# Designing an antibody Fv against a DUF771 protein

The starting design is an antibody Fv, made of VH and VL domains, placed against a DUF771 domain-containing protein from Lactobacillaceae. All structures and binding effects described here are computed, and none has been measured.

Target sequence: MSVLLEILKSATPAERQEAAKMLKPYLTVEEKPQKPLRFLSTKEFKARLPRQKNEAWIRDVLLEREPILKQWVYGLHGGKGVKVRFDPAAVDWVLEHRHEIDWRG

Starting design: VH: QVQLQQPGAELVKPGASVKLSCKASGYTFENYKMNWVKQRPGQGLEWIGNIVPQIGMYHYNEKFKNKATLTVDTSSSTAYMQLSSLTSDDSAVYYCANSYGGLYYWGQGTLVTVSA VL: DIVMTQAAPSVPVTPGESVSISCRSSKSLLFTPNNHLLYWFLQRPGQSPQLLIYRASNRFSGVPDRFSGSGSGTAFTLRISRVEAEDVGVYYCLQRMQIPKTFGAGTKLELK

A model of the two together, with the target as the first chain:
Amino acid sequence: MSVLLEILKSATPAERQEAAKMLKPYLTVEEKPQKPLRFLSTKEFKARLPRQKNEAWIRDVLLEREPILKQWVYGLHGGKGVKVRFDPAAVDWVLEHRHEIDWRG
Amino acid sequence: QVQLQQPGAELVKPGASVKLSCKASGYTFENYKMNWVKQRPGQGLEWIGNIVPQIGMYHYNEKFKNKATLTVDTSSSTAYMQLSSLTSDDSAVYYCANSYGGLYYWGQGTLVTVSA
Amino acid sequence: DIVMTQAAPSVPVTPGESVSISCRSSKSLLFTPNNHLLYWFLQRPGQSPQLLIYRASNRFSGVPDRFSGSGSGTAFTLRISRVEAEDVGVYYCLQRMQIPKTFGAGTKLELK
């Protein structure tokens, strides 16, 4: 372990990229969660936005302007007492596309 | 080893309903979404919908929202899809596939034949 | 709906050749930097589909390294180097960026 770290510390950026390619077969990373899937409430989703918006705006305006987000939102039309749940992937999408979102209103 | 077990075939009459099962093993059932996919003979793949076992909530492809009903039984790690008001257009292979993002592992499919 | 287009319905190939299969989406599939929600599947004759490539460029577990995925935005390519007889079947792309999830119509790889 320490010998490998010393080699990487002295490596050029190009050498580090080659080392990463050589190590890739030994890094078995499959597309699956490392933690239990944890859905967010609307309050938790709101807290992660790059703009301050109330919960009603999120449900009634954001999701209509960016309908692609609906794939990560559950319970949206479930009536009174049904809690809305957000897949954390919705946060990632909003942050990546924040400059394309119309935040007015 | 992840496995999704589906019955091989179902023969049903027009107008009836059928409930297809997909029994999961080899992973924590509640941590993944379960998807259902239709394939008519010699044709491509259509996504029907998914269900999230942890919260019991789902999405449907609008095309199938009045045809398919998705449920789960977490105690038996089994997902179900009920198809209602069957017609010859519903004759197809129906796959279940688990996902967190992509459709990682697929069942072998259930061939549904709707015949008088 | 996001339309997924695989322009070639079939591709004839000689064993040992390399081949590319194209897939285009009607909207960008960019999720986060260098992460596109585009997936490739192979359906061999008489079998269920199996995942080959996830998030445009990552090989799924157990998939041979002769399979590789590339592309960005709306244009994606599956490359198969040194095609083998076991590679015959129908290749589908899938987007999961938007509901409904949609597949391309498929590209059949056939031996000449």

Numbering runs sequentially along each chain. Binder residues carry a VH or VL label, and unlabelled residues belong to the target.

VH sits mainly on target loops. VH V52 and VH I55 lie against F39 and Y74, VH K33 forms a salt bridge with D87, and CDR-H3 follows the stretch from E31 to L37. VL reaches the helices, with VL F31 against W72 and W93 and CDR-L3 against I68 and Q71. Both chains meet at E31.

Each mutant is built on, and compared with, the best design so far, called the reference.

## Mutant 1

The combination of VH Y100F, VL R55Q and VL S61R is predicted to diminish binding. In the reference, VH Y100 rests on P33 and L37, VL R55 pairs with E31, and VL S61 grazes E30. The mutant has no reliable placement, so its contacts cannot be read. Removing the charge that complements E31 is one possible cause.

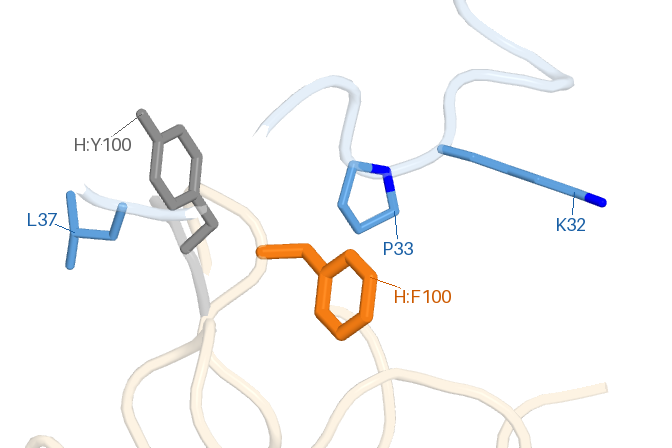
VH Y100F near target K32, P33 and L37, with the old side chain gray, the new one orange and the target's residues blue. Throughout, dashed lines are the polar contacts of just the one model drawn; some don't hold up in repeat predictions, and the text doesn't count them.

## Mutant 2

VH E30T with VH Q54E comes out behind in the prediction. VH E30 has no lasting contact, whereas VH Q54 hydrogen-bonds to the L37 backbone. Glutamate keeps glutamine's shape but adds a charge and cannot donate a hydrogen bond, which may suit that backbone poorly. The mutant's pose is too uncertain to check this.

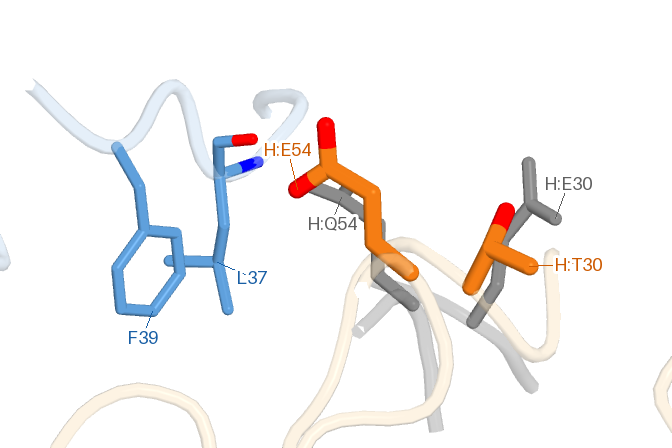
VH Q54E and VH E30T, shown with target L37 and F39.

## Mutant 3

Pairing VH Y32W with VH V52L is computed to be unfavorable. Both mutations enlarge CDR residues already touching the target: VH Y32 at K32 and P33, and VH V52 at F39 and Y74. Crowding is plausible, although no dependable pose emerges to show it.

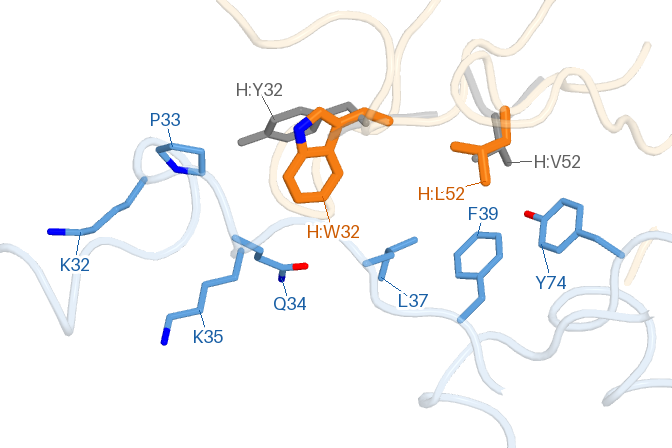
VH Y32W and VH V52L, with target K32, P33, L37, F39 and Y74.

## Mutant 4

VH I55Y and VH Y58V, both in CDR-H2, are predicted to diminish binding. In the reference, VH I55 fits against F39, Y74 and R85, while VH Y58 only brushes Y74. A long aromatic may not fit the isoleucine's space, but the mutant's placement is unresolved. The starting design remains the reference.

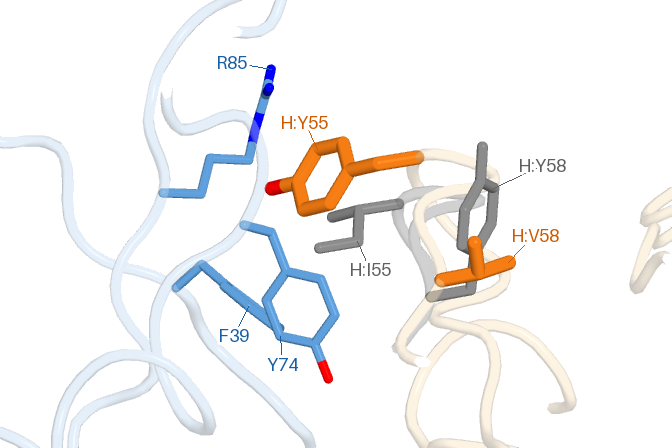
VH I55Y and VH Y58V beside target F39, Y74 and R85.

## Mutant 5

Together, VH N31D, VH Y100R and VL F31Y are predicted to boost binding greatly. VH D31 stays against P36. VH R100 keeps the packing on P33 and L37 and adds a hydrogen bond to the K35 backbone. Arginine suits such a site, with a long nonpolar stem and a hydrogen-bonding tip.

VL Y31 retains W72 and W93, gives up D92, and now hydrogen-bonds to the A89 backbone. Elsewhere, VH N50 gains a hydrogen bond to Y74. The gain may come from adding polar contacts while preserving most packing, though no single mutation can be credited. All three are carried into the new reference.

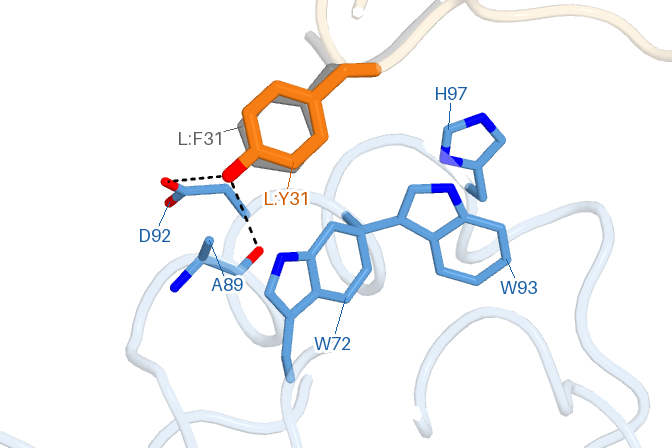
VL F31Y among target W72, A89, D92, W93 and H97.

## Mutant 6

With VH H59V and VL S61Y, the design comes out behind in the prediction. VH H59 in CDR-H2 hydrogen-bonds to the backbone of K70 and V73 and touches Q71 and Y74. Valine, with no polar side-chain atoms, keeps only the Y74 contact, and VH M57 also loses R85. VL Y61 newly reaches K32, apparently without making up for these losses.

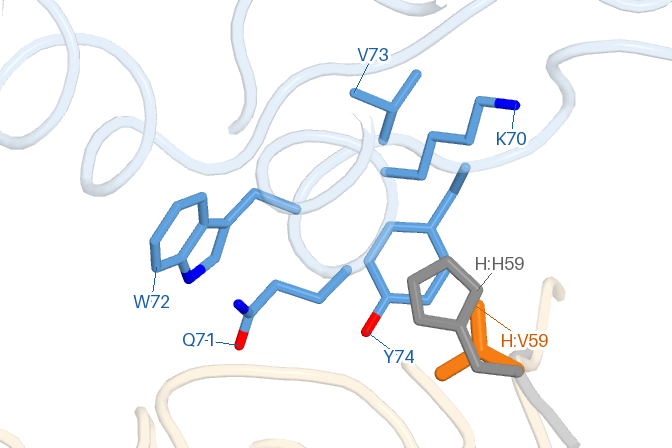
VH H59V beside the target stretch from K70 to Y74.

## Mutant 7

VH K33Y plus VL M97F is computed to be favorable. In CDR-H1, VH K33 offers a salt bridge to D87. Tyrosine replaces it with a hydrogen bond and lays its ring against L37, F39 and Y74, plausibly serving both the acid and its hydrophobic surroundings. In CDR-L3, VL F97 keeps methionine's I68 contact and backbone hydrogen bond to Q71, but loses W93. Both mutations join the reference.

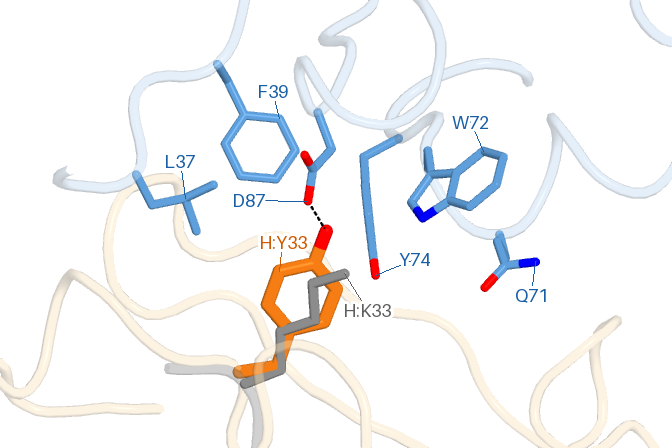
VH K33Y with target L37, F39, Y74 and D87.

## Mutant 8

The set VH Q54W, VH G101H and VL F60S is predicted to diminish binding sharply. VH Q54 now hydrogen-bonds to the backbone of both L37 and F39, a job suited to its slender amide. Tryptophan merely skims L37, R38 and F39, and neighboring VH I55 loses Y74. VH H101 touches E31 more than glycine does, while VL position 60 stays off the target. The lost backbone bonds are a likely contributor.

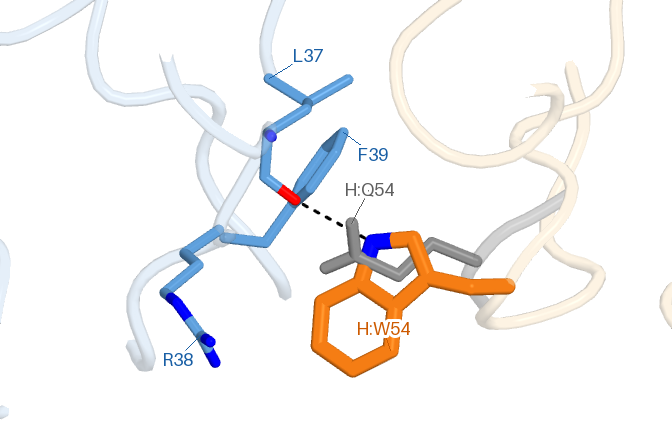
VH Q54W next to target L37, R38 and F39.

## Mutant 9

VH E30T combined with VL T32S comes out ahead in the prediction. VH position 30 grazes L37 both before and after, and VL position 32, in CDR-L1, stays against E96. The contacts therefore do not explain the gain. Both mutations enter the reference. Since mutant 2 also carried VH E30T, VH Q54E looks the likelier problem there, although the backgrounds differ.

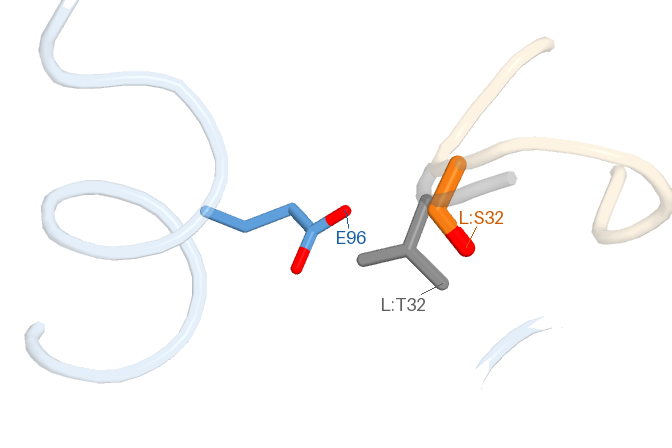
VL T32S beside target E96.

## Mutant 10

VH R100Y, VH Y104A and VL L30Q are computed to be strongly unfavorable. The restored tyrosine at VH position 100 touches K32 instead of holding P33, L37 and the K35 backbone. VH A104 loses the ring packing and hydrogen bond at E31, and VL position 30 makes no steady contact either way.

Hydrogen bonds also vanish from VH D31 to L37, VH H59 to Y74 and VH G102 to E31. Changing both CDR-H3 side chains seems to loosen the hold along this target loop.

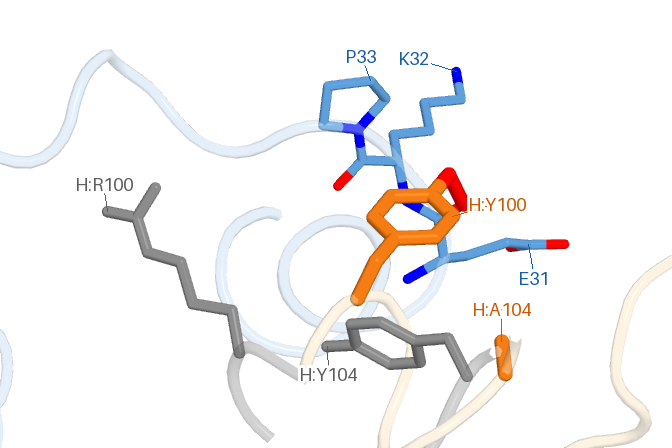
VH R100Y and VH Y104A near target E31, K32 and P33, with the old binder laid onto the new pose.

## Mutant 11

Introducing VH Y33I and VH H59W puts the design far behind in the prediction. Isoleucine only brushes L37 and Y74, losing F39 and the hydrogen bond to D87. Tryptophan still bonds to the target backbone, at K70 and V73, but lacks histidine's Q71 contact and hydrogen bond to Y74. The pose shifts, and VH I55 leaves Y74. Hydrophobicity alone appears insufficient around this target tyrosine.

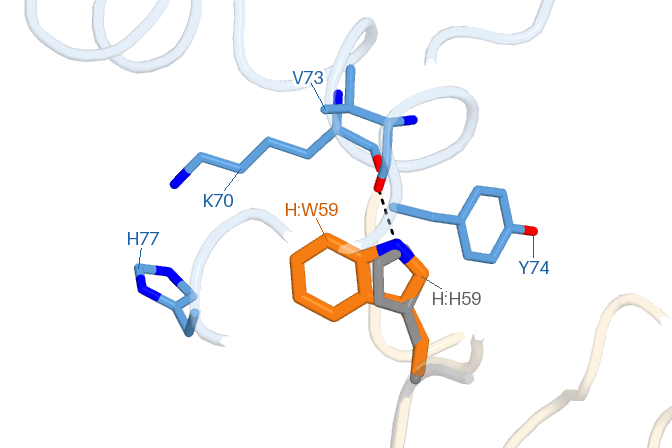
VH H59W near target K70, V73 and Y74, with the old binder overlaid on the new pose.

## Mutant 12

VH Y32L, VH Q54Y and VL F97A are predicted to diminish binding substantially. VH L32 no longer reaches P33. VH Y54 leans on L37 but, like tryptophan earlier, loses the backbone hydrogen bonds. The small VL A97 makes only glancing contact with I68 and Q71.

As the pose shifts, VL R96 gains a hydrogen bond to Q71, but VH D31 lets go of P36 and L37, and VH I55 of Y74. The losses are too widespread to assign to one mutation.

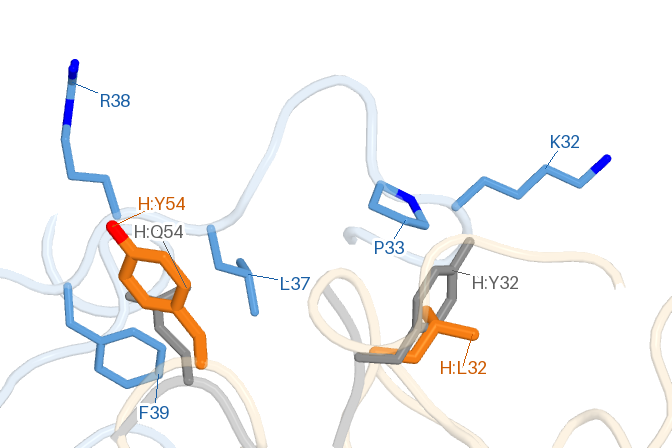
VH Q54Y and VH Y32L, with target K32, P33, L37, R38 and F39.

## Mutant 13

VH Y104F with the framework mutation VL Y54H leaves predicted binding about unchanged, and the reference stays. VH F104 loses tyrosine's contacts with E31. VL H54 keeps E31 but drops E30 and the hydrogen bond to the V29 backbone. VH G102 and VL Y39 lose their E31 contacts too.

That these losses cost so little suggests a forgiving edge of the interface. It also hints that VH R100Y mattered more than VH Y104A in mutant 10, though alanine removes more than phenylalanine does.

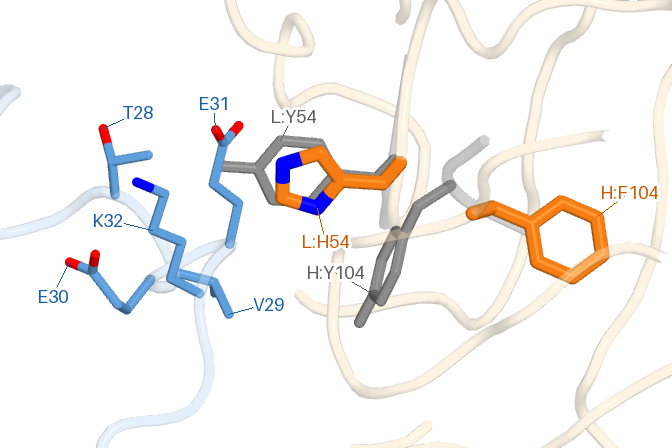
VL Y54H and VH Y104F along target residues T28 to K32.

## Mutant 14

The pair VH Y58K and VL S32L is computed to be unfavorable. VH position 58 still only grazes Y74, and VL position 32 still touches E96, so the contacts offer no explanation. Leucine may be a poorer neighbor for the acid than serine, or the mutations may disturb their own loops.

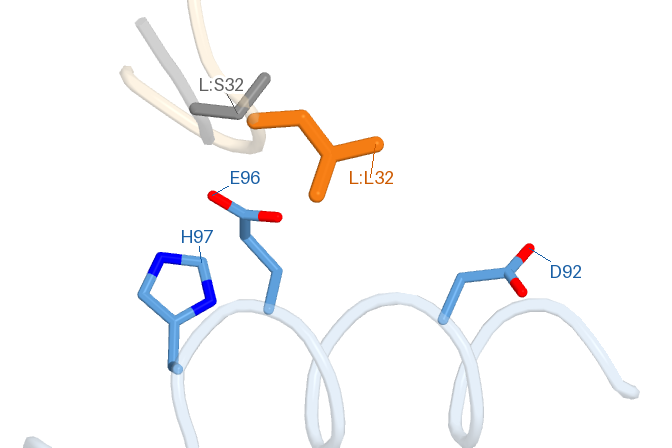
VL S32L near target D92, E96 and H97.

## Mutant 15

A design carrying VH R100H, VL R96N and VL F97K comes out well behind in the prediction. The shorter VH H100 keeps P33 but misses L37 and the K35 backbone. VL N96 loses the backbone hydrogen bond to Q71. VL K97 retains phenylalanine's contacts, but places a charge beside nonpolar I68.

VL Y31 gains I68, while VH Y33 loses L37, VH H59 its bond to Y74, and VL S32 its E96 contact. The result is consistent with a need for arginine's reach at VH position 100, without isolating it.

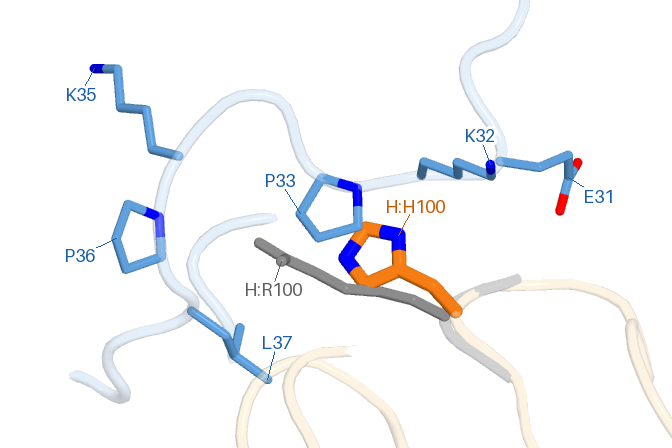
VH R100H beside the target loop, including P33, K35 and L37.

## Mutant 16

VH Y32F, VH Y33H and VH G101S are predicted to diminish binding markedly. VH F32 preserves the P33 contact, and VH S101 gives up only a faint touch on E31. VH H33 keeps F39 but loses L37, Y74 and D87, suggesting that a smaller ring cannot span this site. The hydrogen bonds from VH H59 to Y74 and VH G102 to E31 also disappear, as does the VL S32 contact with E96.

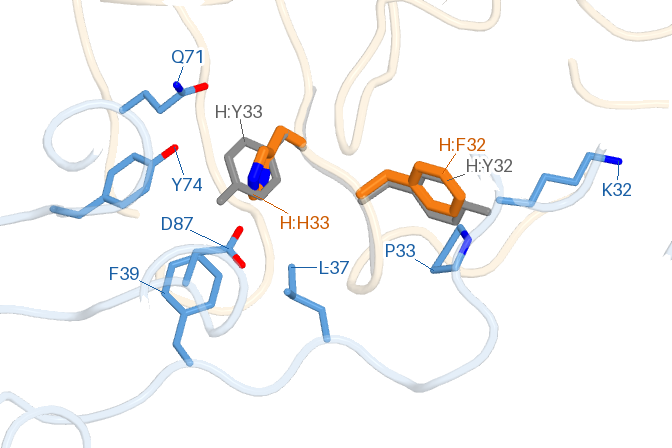
VH Y33H and VH Y32F, with target P33, L37, F39, Y74 and D87.

## The final design

Mutant 9 is the best design overall. It carries VH E30T, VH N31D, VH K33Y, VH Y100R, VL F31Y, VL T32S and VL M97F. It comes out far ahead of the start in the prediction, with a confidently modelled interface.

Final design: VH: QVQLQQPGAELVKPGASVKLSCKASGYTFTDYYMNWVKQRPGQGLEWIGNIVPQIGMYHYNEKFKNKATLTVDTSSSTAYMQLSSLTSDDSAVYYCANSRGGLYYWGQGTLVTVSA VL: DIVMTQAAPSVPVTPGESVSISCRSSKSLLYSPNNHLLYWFLQRPGQSPQLLIYRASNRFSGVPDRFSGSGSGTAFTLRISRVEAEDVGVYYCLQRFQIPKTFGAGTKLELK

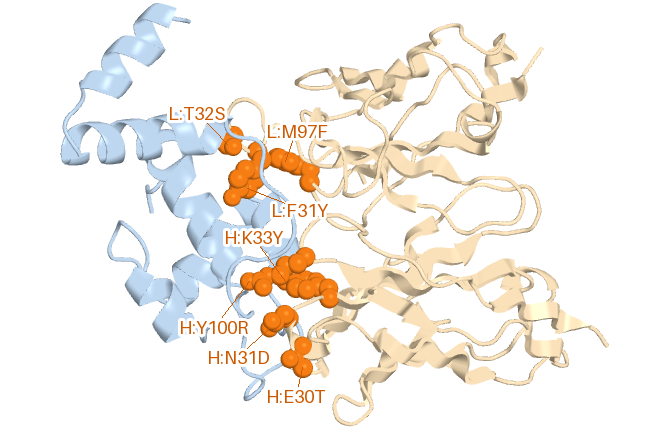
The final complex, with the target pale blue, the binder pale orange and side chains that differ from the start as orange spheres.

## What this target wants from a binder

Because mutations came in groups, these preferences are inferences. The predictions favor covering the L37, F39 and Y74 patch with tyrosine at VH 33, which also reaches D87, and compact hydrophobic residues at VH 52 and VH 55. Around it, they favor side chains that hydrogen-bond to exposed target backbone: glutamine at VH 54, histidine at VH 59 and arginine at VH 100, supported by aspartate at VH 31.

On the helices, the favored design places aromatics at VL 31 and VL 97, against W93 and I68, and a small polar residue at VL 32 beside E96. Several contacts around E31 appear dispensable, although the VL R55 salt bridge is worth retaining.

The predictions argue against bulky aromatics or an acid at VH 54, added bulk at VH 52 and VH 55, and replacing VH Y33, VH H59 or VH R100 with side chains that cannot supply the same mix of packing and hydrogen bonding.